The binder covered a mostly helical patch on an archaeal PadR family transcriptional regulator, where helices from near both ends of the chain meet beside the N-terminus. The patch combines exposed hydrophobic side chains with a pair of neighbouring glutamates, and has basic residues at its edges.

Target sequence: MRGFLSFLILWLLNKKPMNGAELASEIEKRKGFRPNPGTIYPALKELTIKKVIIIKAGNGNRKIYTITPNGKEELEIAKAIFLKTFYDVISK

Starting nanobody (VHH): QVQLVESGGGLVQAGGSLRLSCAASGSTSNILVMGWYRQAPGKQRELVAAILKFGFKFYADSVKGRFTISRDNAKNTVYLQMNSLKPGDTAVYYCNLIRRAGGEVYEYWGQGTQVTVSS

Predicted starting complex, target first:
């Protein structure tokens, strides 16, 4: 499913703020492979442009990504779409 | 409240392309999702593609790489570009819109447009 990486990033950042290396590690635990910088950082840039995450200064040289209220809303919409796709007979 | 008008369906040979459009009119504030579902005879309606409030896009695995969803916010219109069409894509395609107003969620459906892909 296209867009799954971005969904997973939002879902992880909804748990806590993280830098790119922490995100890559969490994704690896769940998917069995670590996303390379050429995949994860363009996804993070797109999410930042869409204002669903923001960058805050972190300790040292690492950017800390944080989900925004818009990002939390988008995540809830995405979860609802997943649920509807699997059992649409319960839809209103 | 909300009216959805689909267009762009028709008969096409395998390998061909079609572009579906769905224009929303009426009370179109705070749209959460616009998207496309399809239903072939004897099958359940299935999600084809959706675009969310902040631009996230989802596609069914069967259409990934061949179909592209896009949205024109100024016209409240969603498009489905369907390339490399296969006979298995034959179905009635329905536009879907979900919005929030007054703390409630409302769902709207178009009448559907027939897409027929011949061998």

Residues are numbered sequentially along each chain, without an antibody numbering scheme. All structures and outcomes described here were computed, and none was checked by experiment. Each round made one mutation in the template, meaning the best design up to that point.

## Round 1: N96S

Binder Asn96, at the base of CDR3, had no consistent contact with the target. Changing it to serine was predicted to be damaging, and the starting design remained the template. The mutant could not be placed reliably on the target. The contacts did not explain this, although Asn96 may have helped to support the loop.

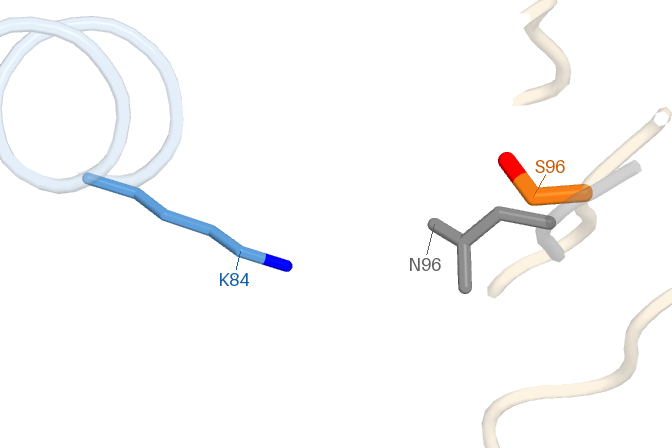
N96S near target Lys84, with the old side chain in gray, the new one in orange and the target in blue. Dashes in these pictures mark polar contacts in a single prediction; the text counts only contacts that most of the models share.

## Round 2: F58L

Leucine replaced Phe58 of CDR2, which rested against target Ala78. The mutation was predicted to be tolerated but brought no gain, so it was not kept. Leu58 touched target Ile81 and Phe82 instead. Binder Phe56 traded target Leu47 for Ala78, and binder Tyr59 gained a main-chain hydrogen bond with target Arg2. Another sizeable hydrophobic residue could apparently stand in for the ring.

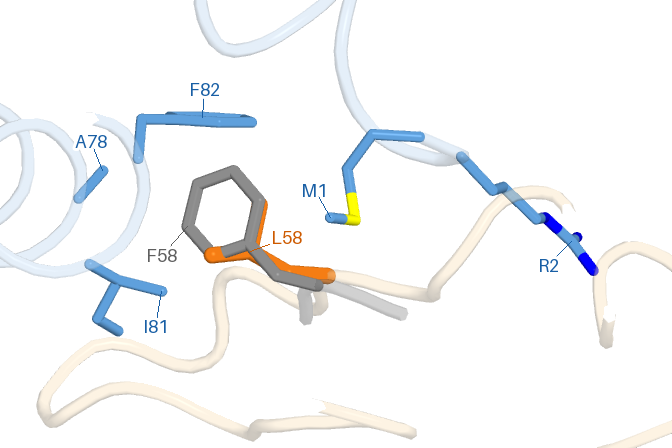
F58L with target Met1, Arg2, Ala78, Ile81 and Phe82.

## Round 3: F58Q

The same phenylalanine, in contact with target Ala78, was changed to glutamine. Predicted binding was weaker, and Phe58 stayed. No dependable arrangement of the complex emerged. Glutamine is close to leucine in size, so its polar amide was the likelier problem on this nonpolar surface.

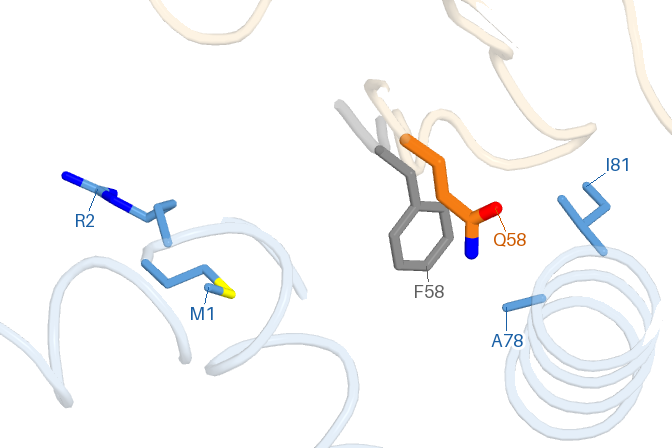
F58Q with target Met1, Arg2, Ala78 and Ile81.

## Round 4: M34R

Met34 of CDR1, which made no regular contact with the target, became arginine. This was predicted to stabilize the complex, and M34R entered the template. Arg34 did not engage the target either, leaving the gain unexplained by contacts. This position usually faces the core of a nanobody, so any effect was probably indirect, and a charge here would merit a folding check.

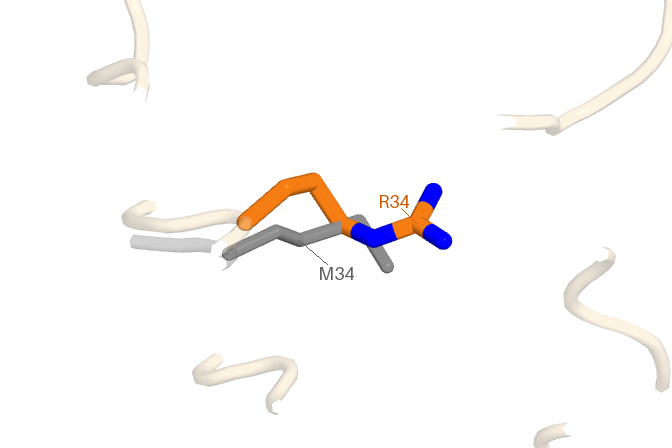
M34R, with no target residue close enough to be drawn.

## Round 5: A50Y

Tyrosine was introduced at Ala50, a CDR2 residue without a persistent target contact. The mutation was predicted to destabilize the complex and was dropped. Tyr50 reached target Ile81, but binder Phe58 lost its contact with target Ala78. The added bulk may have disturbed neighbouring packing that was worth more than the new contact.

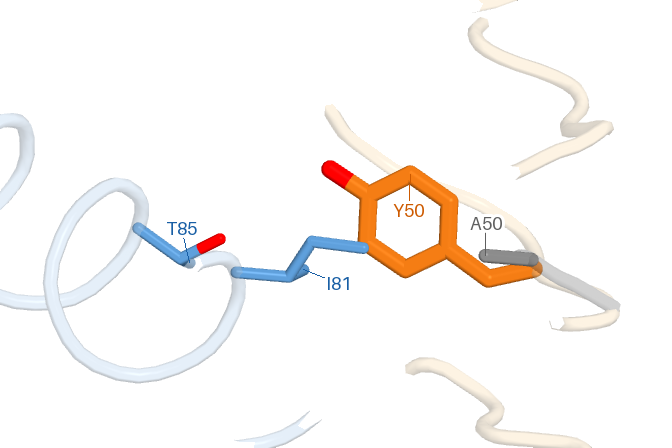
A50Y with target Ile81 and Thr85.

## Round 6: L52I

Leu52 of CDR2 lay against target Glu74, Ile77, Ala78 and Ile81, along one face of a helix. With isoleucine in its place, predicted binding was weaker, so the template kept leucine. Ile52 touched the same residues and binder Phe58 gained target Ile81, but the hydrogen bond from the backbone of binder Lys53 to target Glu74 disappeared. Isoleucine branches closer to the main chain, which may have shifted the loop.

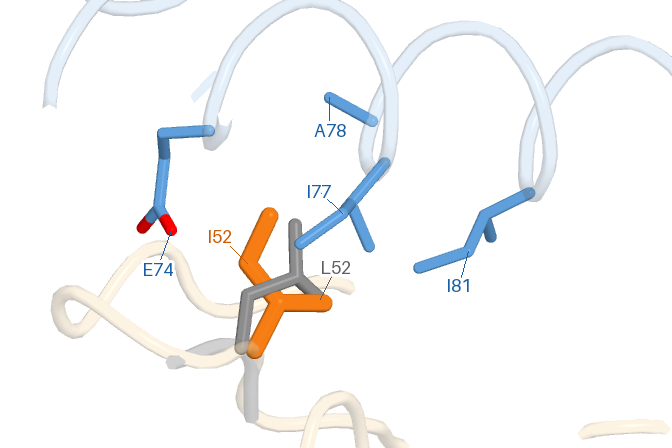
L52I with target Glu74, Ile77, Ala78 and Ile81.

## Round 7: F58S

Binder Phe58, which in this template touched target Met1 as well as Ala78, was changed to serine. The mutation was predicted to be severely damaging and was discarded. The modelled binding position was too uncertain to give contacts. Serine is both small and polar, and the comparison with leucine and glutamine suggested a need for hydrophobic bulk here.

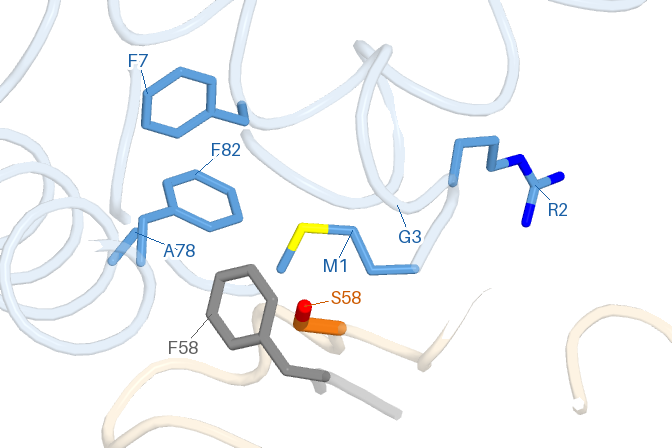
F58S with target Met1, Arg2, Gly3, Phe7, Ala78 and Phe82.

## Round 8: F54S

Serine replaced Phe54 of CDR2, whose ring sat against target Val52, Asn70, Glu73 and Glu74 while its backbone hydrogen-bonded to Glu74. Predicted binding was far weaker, and the template was unchanged. The mutant had no well-defined placement. Serine could in principle make the same backbone bond, so loss of the ring's broad packing surface was the probable cause.

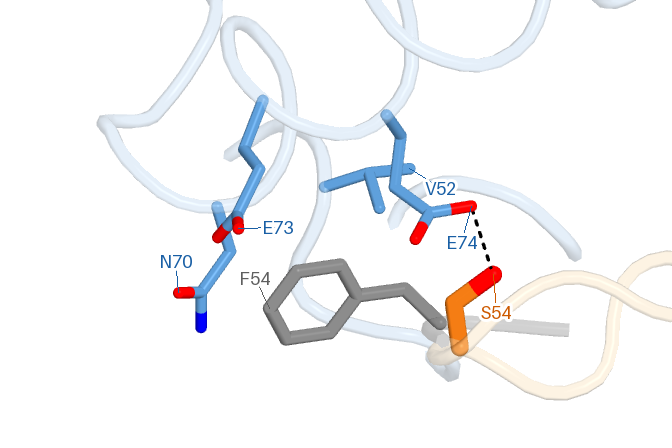
F54S with target Val52, Asn70, Glu73 and Glu74.

## Round 9: L52E

Binder Leu52, which covered target Glu74, Ile77, Ala78 and Ile81, was exchanged for glutamate. This was predicted to destabilize the complex greatly, and it was not carried forward. No trustworthy interface was obtained. A carboxylate here would probably have to shed water against hydrophobic residues while also facing the like charge of target Glu74.

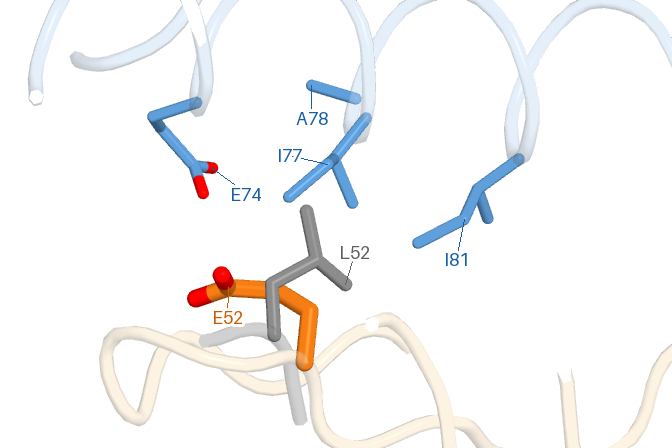
L52E with target Glu74, Ile77, Ala78 and Ile81.

## Round 10: V105D

Val105 of CDR3 had no lasting contact with the target and was changed to aspartate. The mutation was predicted to be advantageous, and it joined M34R in the template. Asp105 formed no steady contact either, so no direct interaction accounted for the gain. One possibility was a longer-range attraction between the added negative charge and the lysine-rich target.

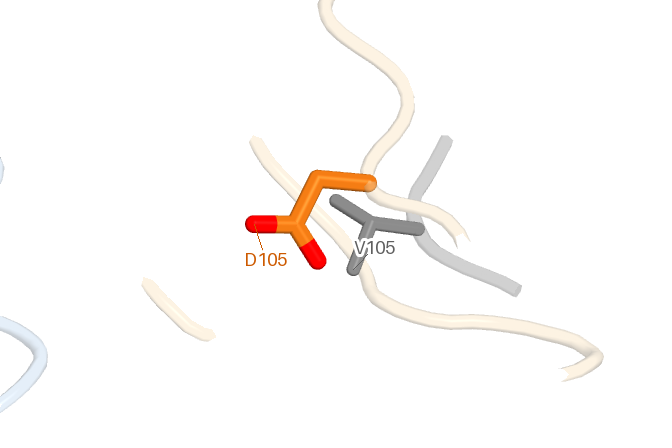
V105D, with no target residue near enough to be shown.

## Round 11: L52H

Histidine took the place of binder Leu52, the residue lying across target Glu74, Ile77, Ala78 and Ile81. Predicted binding was much weaker, and leucine was retained. The binder's position could not be established. A flat, polar ring probably fitted this helix face poorly. With the isoleucine and glutamate results, this suggested that the site selected for both hydrophobicity and shape.

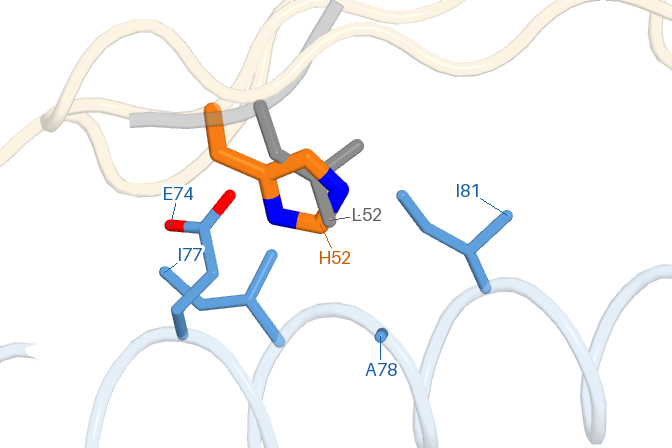
L52H with target Glu74, Ile77, Ala78 and Ile81.

## Round 12: F54K

Binder Phe54, in contact with target Val52, Asn70, Glu73 and Glu74, became lysine. The change was predicted to be highly damaging and was set aside. It yielded no reliable bound structure. Although a positive charge might complement the glutamates, a flexible chain apparently could not replace the packing of the ring.

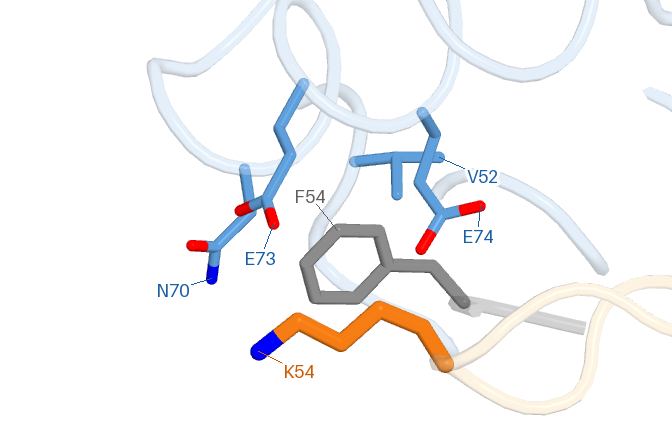
F54K with target Val52, Asn70, Glu73 and Glu74.

## Round 13: F54R

Arginine was next substituted for binder Phe54 at its site against target Val52, Asn70, Glu73 and Glu74. The mutation was predicted to destabilize the complex markedly, so Phe54 remained. Arg54 still touched target Val52, Asn70 and Glu74 and kept its backbone bond, adding a hydrogen bond to Asn70 and a salt bridge with Glu73. However, its packing against Glu73 was lost, as was the backbone bond from binder Lys53 to target Glu74. The new polar interactions seemed a poor trade for the aromatic ring, which serine and lysine also lacked.

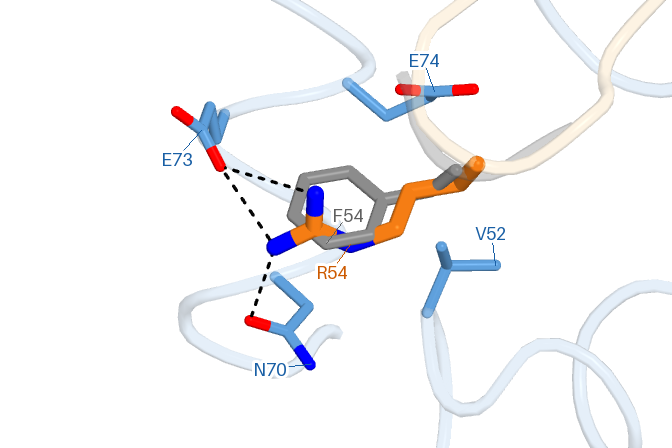
F54R with target Val52, Asn70, Glu73 and Glu74.

## Round 14: V33F

Val33 of CDR1, which leaned on target Ile81, was enlarged to phenylalanine. Weaker binding was predicted, and the template kept valine. Phe33 still touched only Ile81. The contacts gave no clear reason for the loss, though the ring may have crowded a space that valine already filled.

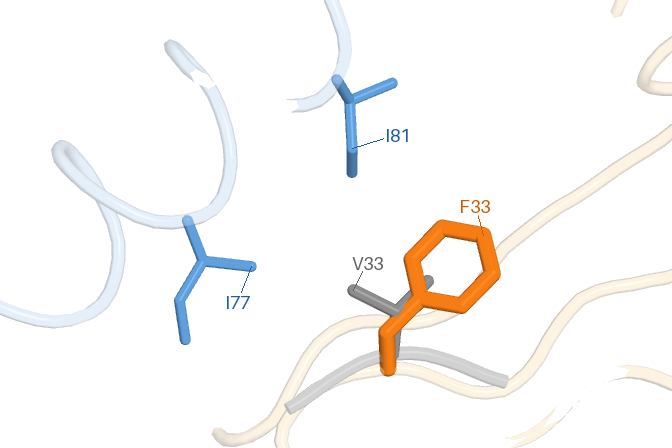
V33F with target Ile77 and Ile81.

## Round 15: F56W

Phe56 of CDR2 occupied a pocket lined by target Ser6, Phe7, Leu10, Leu47 and Glu74, with its backbone hydrogen-bonded to Glu74. Replacing it with tryptophan was predicted to be very damaging, and the mutation was rejected. The resulting complex was too uncertain to interpret. The larger indole probably exceeded the room available.

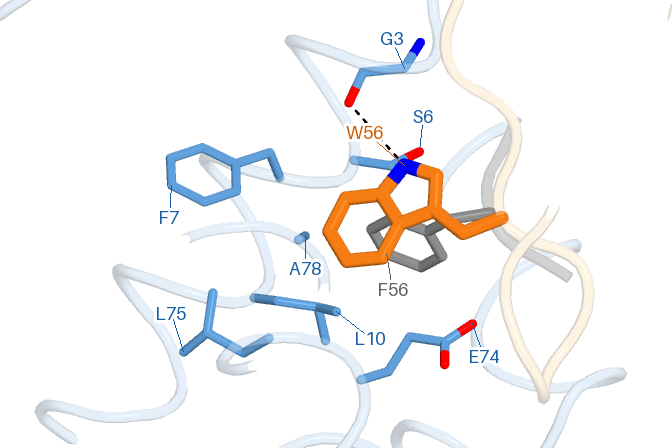
F56W with target Gly3, Ser6, Phe7, Leu10, Glu74, Leu75 and Ala78.

## Round 16: F56M

Binder Phe56, seated among target Ser6, Phe7, Leu10, Leu47 and Glu74, was changed to methionine. Predicted binding was stronger, and F56M was added to the template. Met56 no longer touched target Phe7 but kept the other contacts, including the backbone bond to Glu74. The binder's own framework Leu47 also came into contact with target Met1. A slimmer, flexible hydrophobic chain may have fitted a tight pocket more easily, consistent with the tryptophan result.

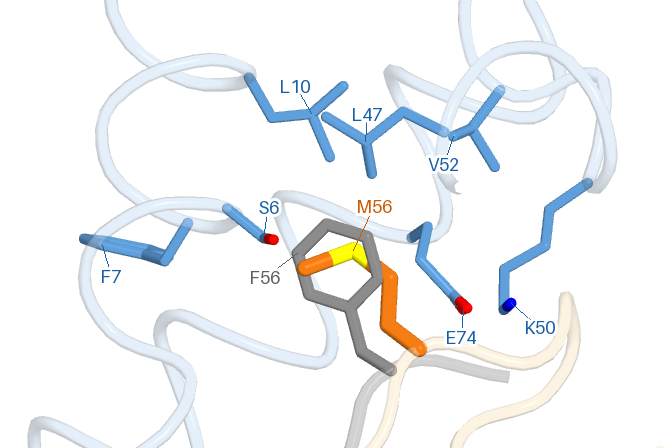
F56M with target Ser6, Phe7, Leu10, Leu47, Lys50, Val52 and Glu74.

## Round 17: K57I

Isoleucine replaced Lys57 of CDR2, which only grazed target Arg2 and Gly3. Predicted binding was essentially unchanged, and the template stayed as it was. Ile57 was just as peripheral, suggesting that the side chain here contributed little to the interface.

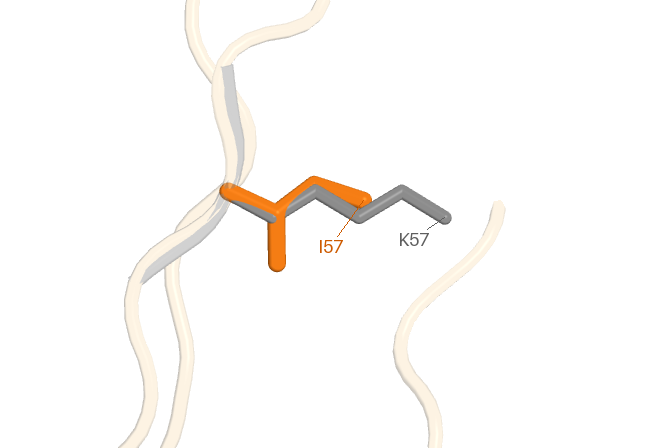
K57I, with no target residue close enough to be drawn.

## The resulting design

The best design came from round 16 and carried M34R, V105D and F56M. Its predicted binding was far stronger than that of the starting nanobody, and its interface was modelled with confidence.

Final sequence: QVQLVESGGGLVQAGGSLRLSCAASGSTSNILVRGWYRQAPGKQRELVAAILKFGMKFYADSVKGRFTISRDNAKNTVYLQMNSLKPGDTAVYYCNLIRRAGGEDYEYWGQGTQVTVSS

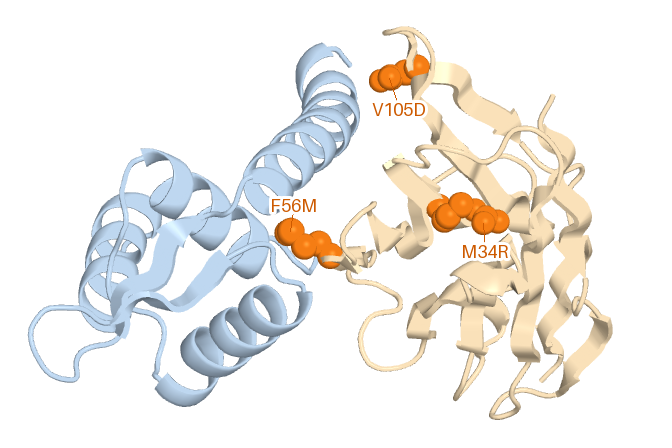
The final complex, with the target in pale blue, the binder in pale orange and the side chains changed by M34R, F56M and V105D as orange spheres.

## What the predictions favored

CDR2 carried most of the interface. The backbone of binder Lys53 through Met56 hydrogen-bonded to target Glu74, while nearby hydrophobic side chains covered the surrounding helices. Binder Leu32 and Val33 added contacts with target Ile77 and Ile81, and binder Lys53 and Glu107 formed salt bridges with target Glu73 and Lys84, respectively. Binder Leu47, Tyr59 and Asp61 met the target's N-terminus. The salt bridges and these N-terminal contacts were not tested individually.

On the binder, the predictions favored leucine at 52, phenylalanine at 54, methionine over the aromatic residues tried at 56, and a substantial hydrophobic residue such as phenylalanine or leucine at 58. They also favored Arg34, Asp105 and the original Asn96, for reasons that the contacts did not reveal. They argued against polar or charged side chains at 52, 54 and 58, even where a salt bridge could form, and against added aromatic bulk at 33, 50 and 56.